# Changing a minibinder against dihydrofolate reductase

The target is dihydrofolate reductase from Erysipelothrix.

Target sequence: MQETILYIAVSIDGYIATESGTIDWLDLTRVPLVLSSQYTQFYDTVGAVVMGNKTYKQITTELAVDNYPYNDVQSYIFTHQPSTNTDSITFLNEPADVALPKIREATVGNIWIVGGNSVIQPLVEKNLIDTYIITVIPVFLGKGIRLFETFDSDQYEFIMKSTTLENGMVTYTFKK

Starting binder: GVDDYIQKIKDAKAAGDKAGVRRYFEELLREIQAGELKIEDLKYVVKNLPAKDFPSVIAQVVFNLQILVNQ

Predicted complex (target, then binder):
């Protein structure tokens, strides 16, 4: 059964990024770089990736210049900027919660919500994410971009499916 | 160095050795974790190994890079 999945890393205190984005005070020896068997199994189920423009630009201009990693699936990029689609990348100028049903209908496989907060927030608020896979990075950031913003009361309940410790990081999986 | 790991990964791919591809990536990541290689070396690996040939591995490396850059 097709699922909309949020698989993302978060600090102990609930942040997905610093406001500055600096890493000069983050020691590489304390945050393990790993190939995760859980990630590999997850990625094999993905038929589309969904992200905001800031995340897309980070990937294409900094992390994977001229070597976009998700070429084997469809990509949906939410942006207000004029953009030209390719065969595998569609740019959308609408709220993620409005677009998601059409994305699901067009996709064979799971939908991976990559980030950032502007895409995640409306999906969380409308309870449109079926499965959360949250990797906890063992640091406190103190401030920054939250994974979850405040919204009306916590009326949504989930089942904790698993917790795993792999290479110094804990990953929680919970679903509707 | 990084170029040595890149060549081993490419040779393993050409030989159809999927386990070798994963093993050499794991060795590369351990070397970065040990502090002998820098995060810029990982970015260099991403630039020099086509995602079309190494899709799951490159996607996972980018995921890890996002964790590091966003912290």
């Amino acid at each position: 059964m097709q699922e909309t999945i949020l698989y993302i890393a978060v600090s102990i205190d609930g942040y997905i990024a610093t406001e500055s984005g600096t890493i000069d005070w983050l020691d590489l020896t304390r945050v393990p770089l790993v190939l995760s068997s859980q990630y590999t199994q997850f990625y094999d189920t993905v038929g589309a990736v969904v992200m905001g423009n800031k995340t897309y630009k980070q990937i294409t201009t900094e992390l994977a210049v001229d070597n976009y990693p998700y070429n084997d699936v469809q990509s949906y990029i939410f942006t207000h900027q004029p953009s030209t689609n390719t065969d595998s990348i569609t740019f959308l100028n609408e709220p993620a919660d409005v677009a998601l049903p059409k994305i699901r209908e067009a996709t064979v496989g799971n939908i991976w919500i990559v980030g950032g907060n502007s895409v995640i927030q409306p999906l969380v608020e409308k309870n449109l994410i079926d499965t959360y896979i949250i990797t906890v990075i063992p640091v406190f950031l103190g401030k920054g971009i939250r994974l979850f913003e405040t919204f009306d009361s916590d009326q949504y309940e989930f089942i904790m499916k698993s917790t795993t410790l792999e290479n110094g990081m804990v990953t929680y999986t919970f679903k509707k | 160095g990084v170029d040595d790991y890149i060549q081993k990964i490419k040779d393993a791919k050409a030989a159809g050795d999927k386990a070798g591809v994963r093993r050499y990536f794991e060795e590369l990541l351990r070397e970065i974790q040990a502090g002998e290689l820098k995060i810029e070396d990982l970015k260099y690996v991403v630039k020099n190994l086509p995602a079309k040939d190494f899709p799951s591995v490159i996607a996972q490396v980018v995921f890890n890079l996002q964790i590091l850059v966003n912290q």

All structures and effects on binding described here are computed predictions, not experimental measurements.

## Mutant 1: Q33→Y

In the binder's second helix, Q33 hydrogen-bonds to the target backbone at L28, V31 and L33 and rests against P32. Replacing it with tyrosine is expected to enhance affinity, making this mutant the best design so far.

Y33 hydrogen-bonds to target R30 and lies against R30, L35 and N167, while binder R22 shifts from target L35 to T40. The ring's broad surface may outweigh the lost backbone bonds.

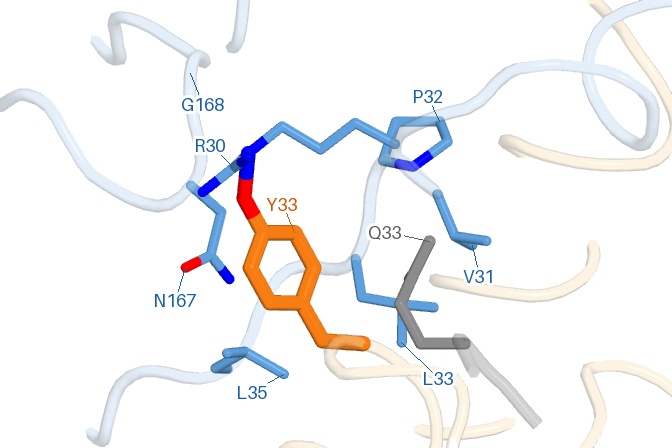
Q33→Y, with the old side chain in gray, the new one in orange, and target residues including R30, L35 and N167 in blue. Dashes in these pictures mark polar contacts in a single prediction; the description keeps to bonds found in a majority of the models.

## Mutant 2: A59→M and N70→L

Both changes fall in the fourth helix. A59 sits against target Y39, Y43 and Y70, while N70 touches target A17 and hydrogen-bonds to T18 and Q58. The pair is expected to reduce affinity sharply and is dropped.

M59 additionally reaches target P69, and L70 trades its hydrogen bonds for a nonpolar patch including target A9, I16 and L141. Binder V62, F63 and V69 all lose contacts, suggesting that the helix sits less snugly.

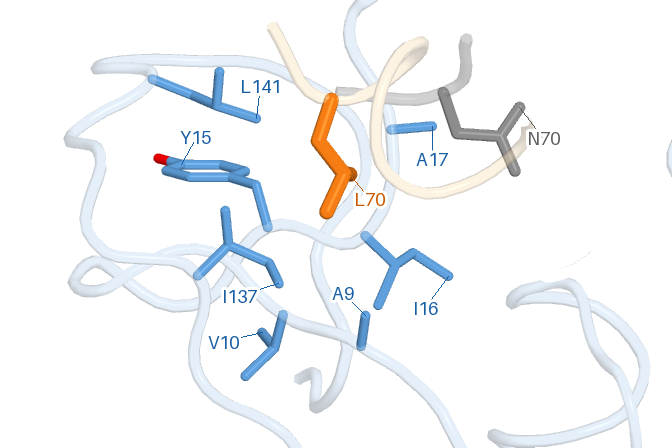
N70→L beside target A9, I16, A17, I137 and L141.

## Mutant 3: K52→N and N64→E

The binder's loop residue K52 only grazes target N71. N64, in the fourth helix, contacts target L33 and V34 and hydrogen-bonds to the V34 backbone. Predicted affinity is essentially unchanged, so neither change is kept.

Both new residues retain the old contacts, which probably explains the tolerance. Elsewhere, binder K43 gains a salt bridge to target E62, while binder Y33 leaves target N167.

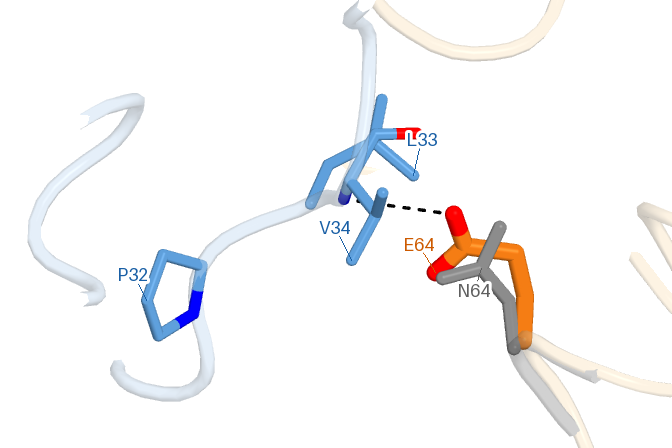
N64→E with target P32, L33 and V34.

## Mutant 4: L42→K

L42, in the third helix, makes only marginal contact with target L33. Lysine here is expected to hurt binding badly, and leucine stays.

The mutant cannot be placed reliably on the target, so its contacts are unknown. Perhaps leucine supports the binder's own fold, where a charge would be costly.

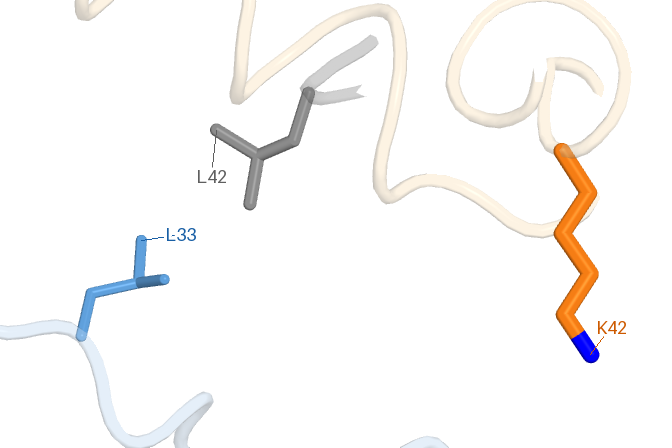
L42→K near target L33, overlaid on the earlier design's pose.

## Mutant 5: E26→G and P50→L

E26 in the second helix brushes target L35, S36 and S37, and P50 in a loop brushes target N67. A large loss of affinity is predicted, and both changes are discarded.

No dependable bound arrangement emerges. Glycine can destabilize a helix and removing proline can loosen a loop, so either change might disturb the binder's shape.

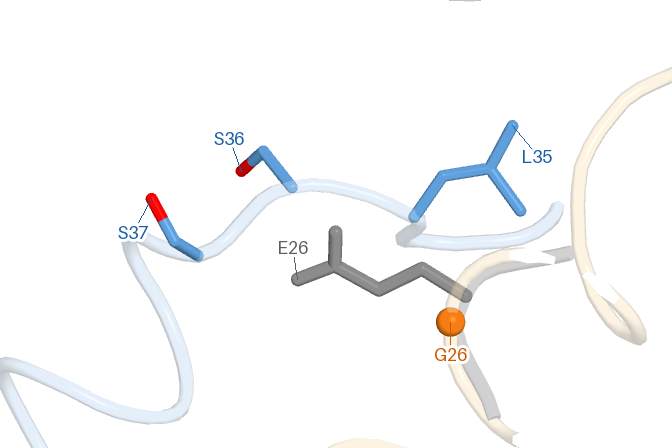
E26→G superimposed on the earlier pose, beside target L35, S36 and S37.

## Mutant 6: N70→W and Q71→L

At the binder's tip, N70 contacts target A17, T18 and Q58, and Q71 leans on target W25. Together the changes are expected neither to help nor to hurt, and the best design so far stands.

W70 loses the bond to target Q58 but keeps the backbone bond to T18 and adds I16. L71 extends to target I137 and L141. Extra nonpolar contact may offset the lost hydrogen bond.

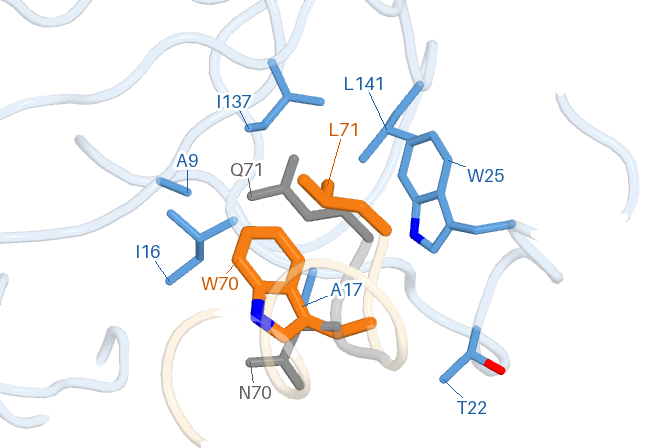
N70→W and Q71→L among target I16, A17, W25, I137 and L141.

## Mutant 7: L49→H and V62→Y

The backbone of binder loop residue L49 hydrogen-bonds to target N67, while V62 in the fourth helix nestles against target I59 and P69. These changes are expected to reduce affinity greatly and are not carried forward.

The binder's placement becomes too uncertain to interpret. Tyrosine may overfill the valine's space, though a polar histidine in place of leucine could also be responsible.

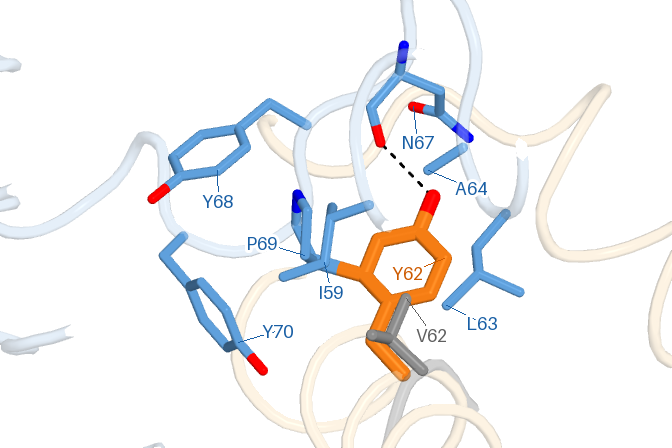
V62→Y laid over the earlier pose, with target I59, L63 and P69.

## Mutant 8: I32→W and Q66→W

I32 in the second helix touches target L33, and Q66 in the fourth touches target I59 and L63. The two tryptophans are expected to hurt binding severely, so both are rejected.

W32 lies against target T29 and R30 instead. W66 reaches target I8, T55 and L63 and hydrogen-bonds to Q58. These contacts do not explain the loss, although such bulky rings may be hard to accommodate.

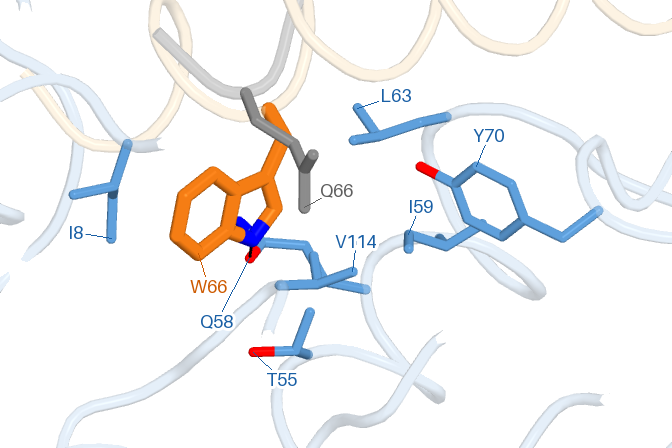
Q66→W amid target I8, T55, Q58, I59 and L63.

## Mutant 9: A51→R and A59→K

Binder A51, in a loop, bonds through its backbone to target N67 and touches P69. A59 makes a backbone bond to target Y39 within the tyrosine cluster. Predicted affinity falls steeply, and both alanines remain.

R51 bonds to the backbone of target Y68, and K59 forms a salt bridge with target D72, but the original backbone bonds disappear. The long side chains may prevent a close approach, which a new charge pair apparently cannot make up for.

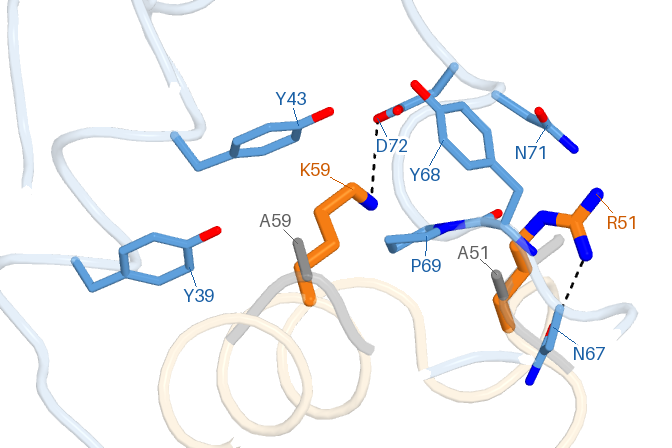
A51→R and A59→K with target Y39, N67, Y68, P69 and D72.

## Mutant 10: R30→K and A59→S

Binder R30, in the second helix, scarcely reaches target L35, while A59 faces target Y39, Y43 and Y70. This pair is expected to help binding and joins Y33 in the best design so far.

K30 remains peripheral. S59 preserves alanine's contacts and adds a hydrogen bond to target Y39. A small hydroxyl-bearing side chain plausibly suits this tyrosine cluster, though neither change is tested alone.

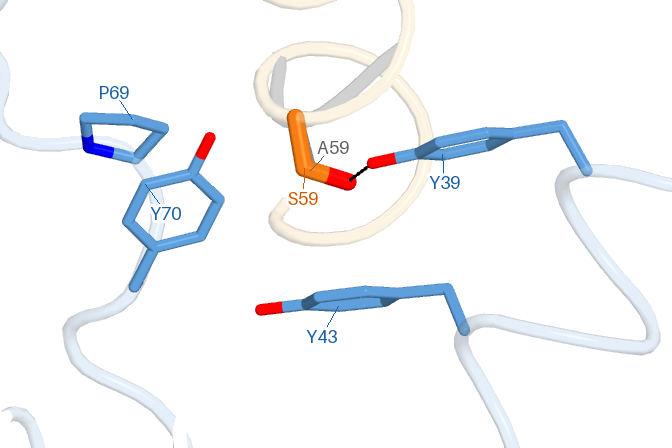
A59→S facing target Y39, Y43, P69 and Y70.

## Mutant 11: A51→D and Q71→T

A51 contacts target N67 and P69, and the terminal Q71 now rests on target W25, I137 and L141. The changes are expected to reduce affinity substantially, and neither is retained.

D51 keeps the backbone bond but brings its negative charge near target D72, while T71 only skims target V31 and L141. Repulsion and lost packing could both contribute.

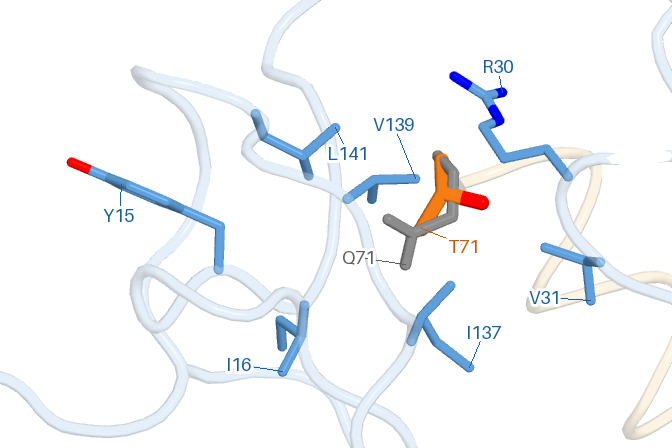
Q71→T near target V31, I137 and L141.

## Mutant 12: Y33→E and L37→N

Y33 currently lies against target L35 and N167, whereas the binder's loop residue L37 has no consistent target partner. The combination is expected to enhance affinity and becomes the best design so far.

E33 touches target L33 and hydrogen-bonds to its backbone and to N167. N37 still lacks a partner, but neighboring binder K38 gains bonds to the target backbone at T29 and V31. This polar network probably secures the target loop, and either change could promote it.

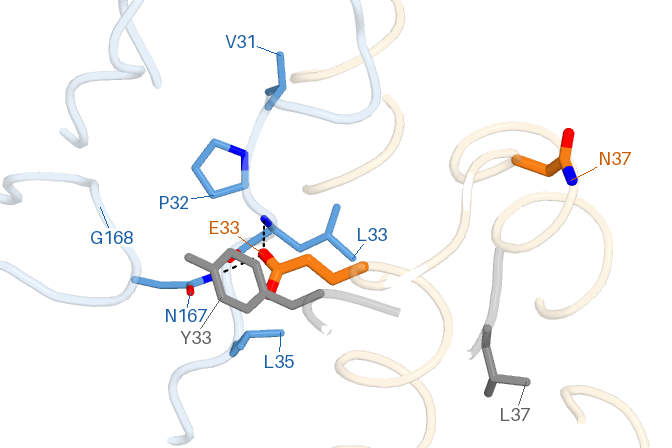
Y33→E and L37→N with target V31, L33, L35 and N167.

## Mutant 13: E36→Q

E36, in the same binder loop, lightly touches target T29. Removing its charge is expected to leave affinity about the same, so glutamate stays.

Q36 makes the same glancing contact, suggesting that the charge matters little here.

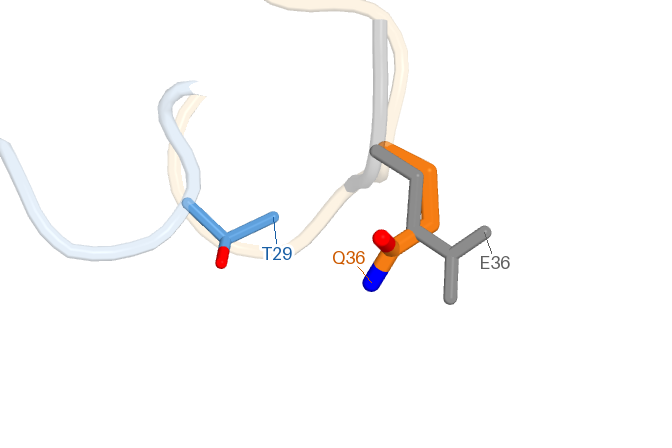
E36→Q beside target T29.

## Mutant 14: E33→Y and I58→S

E33 hydrogen-bonds to target L33 and N167, and I58 in the fourth helix rests on target P69. This mutant is expected to have reduced affinity and is set aside.

The returning tyrosine contacts target P32 and L33, without glutamate's bonds or its own earlier reach to N167. Binder K38 also loses its bond to target V31. A weaker polar network is a plausible cause, though the smaller S58 may also cover target P69 less well.

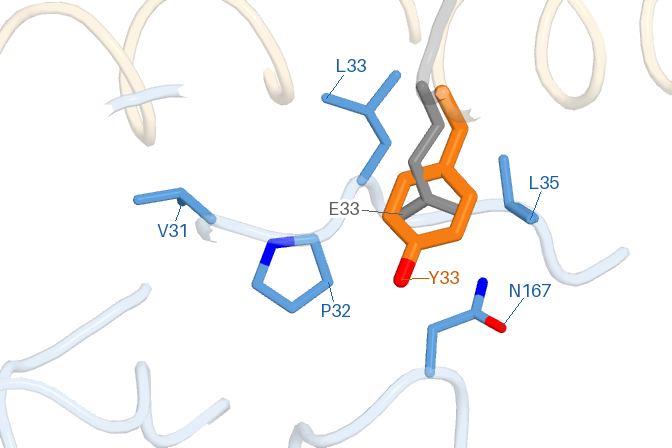
E33→Y alongside target P32, L33 and N167.

## Mutant 15: E33→M

Here E33, with its bonds to target L33 and N167, changes alone. Methionine is expected to hurt binding greatly, so E33 is retained.

M33 touches target V31 and L33 without hydrogen-bonding, and binder K38 again loses its bond to target V31. This isolates glutamate's value in the current design, which likely lies in polar contacts that methionine cannot reproduce.

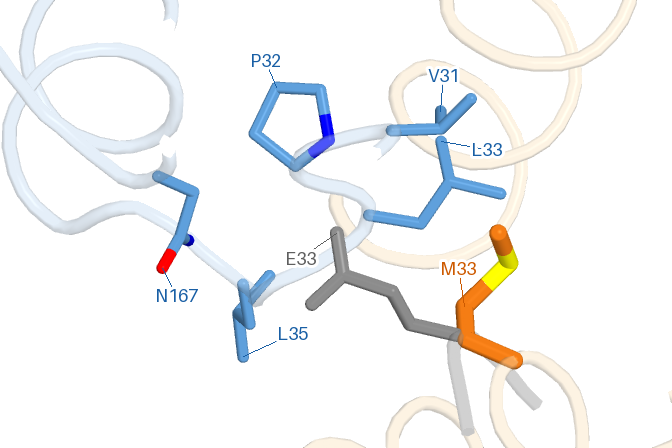
E33→M next to target V31, L33 and N167.

## Mutant 16: E36→L and A51→I

In the binder's loops, E36 grazes target T29, while A51 bonds to target N67 and touches P69. A large reduction in affinity is expected, leaving the best design so far unchanged.

L36 just reaches target W25. I51 contacts target N67 and P69 but loses the backbone bond, perhaps because its branched side chain displaces the loop. The two effects cannot be separated.

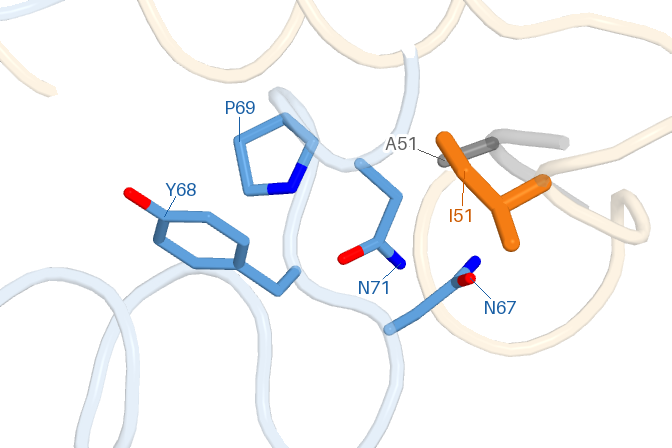
A51→I with target N67, Y68, P69 and N71.

## Mutant 17: E36→S and K43→R

E36 lies at the edge of target T29, and K43 in the third helix forms a salt bridge with target E62. The expected effect on affinity is neutral, and neither change is adopted.

S36 stays marginal and R43 preserves the salt bridge, so either positive side chain seems to serve.

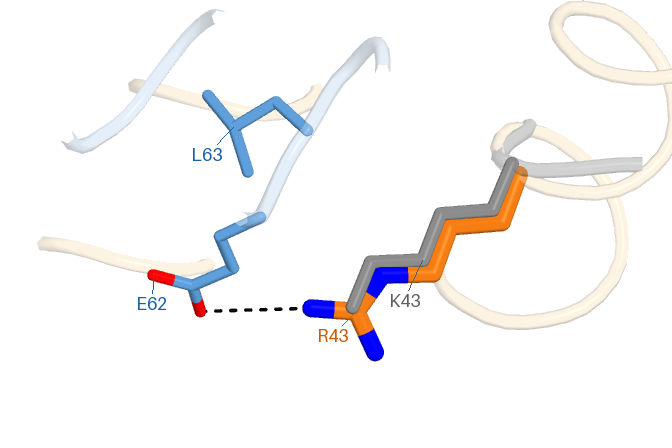
K43→R opposite target E62 and L63.

## Mutant 18: V62→L and Q66→H

Along the fourth helix, V62 meets target I59 and P69, and Q66 meets target L63. The pair is expected to reduce affinity markedly and is discarded.

L62 adds contact with target L63, while H66 moves to target I59 and hydrogen-bonds to Q58. Binder V46 no longer rests against target N67. The contacts offer no clear explanation, but crowding is possible.

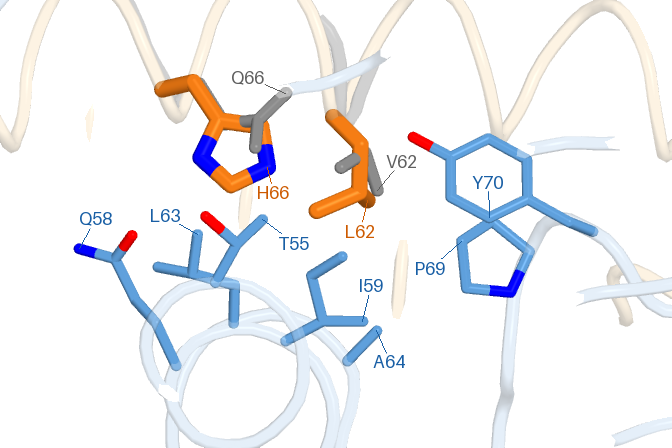
V62→L and Q66→H among target Q58, I59, L63 and P69.

## The final design

The overall best is mutant 12, which carries R30→K, Q33→E, L37→N and A59→S relative to the start. Together these changes are expected to enhance affinity greatly, and the interface is modelled with confidence.

Final binder: GVDDYIQKIKDAKAAGDKAGVRRYFEELLKEIEAGENKIEDLKYVVKNLPAKDFPSVISQVVFNLQILVNQ

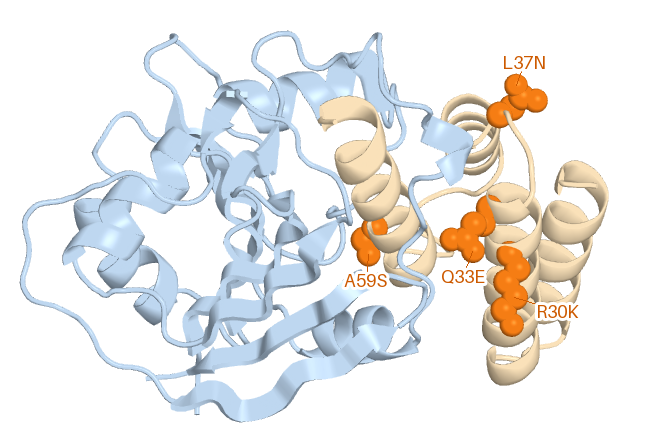
The final complex, with the target in pale blue, the binder in pale orange and side chains that differ from the start as orange spheres.

## What this target wants from a binder

The predictions favor a closely fitting fourth helix with a largely nonpolar face. Binder F63 meets target Y7, I8, V34, Y39 and W112, binder I67 meets target A9 and I137, and binder L65 and V69 cover target L63, although none of these is varied. Compact residues appear to suit binder positions 59 and 62: serine among the target's tyrosines, and valine against target I59 and P69.

Around this core, the predictions favor polar anchors. Binder E33 and K38 hold the target backbone between L28 and L33, and a positive residue at binder position 43 pairs with target E62. The backbones of binder V46, L49 and A51 bond to target N67.

The clearest changes to avoid are L42→K and E33→M, each predicted to be very costly alone. Every mutant with a larger residue at binder position 51, 62 or 66, or a long one at 59, also fares poorly, though always alongside a second change. New contacts do not by themselves improve predicted affinity, and a residue with little target contact is not necessarily free to change.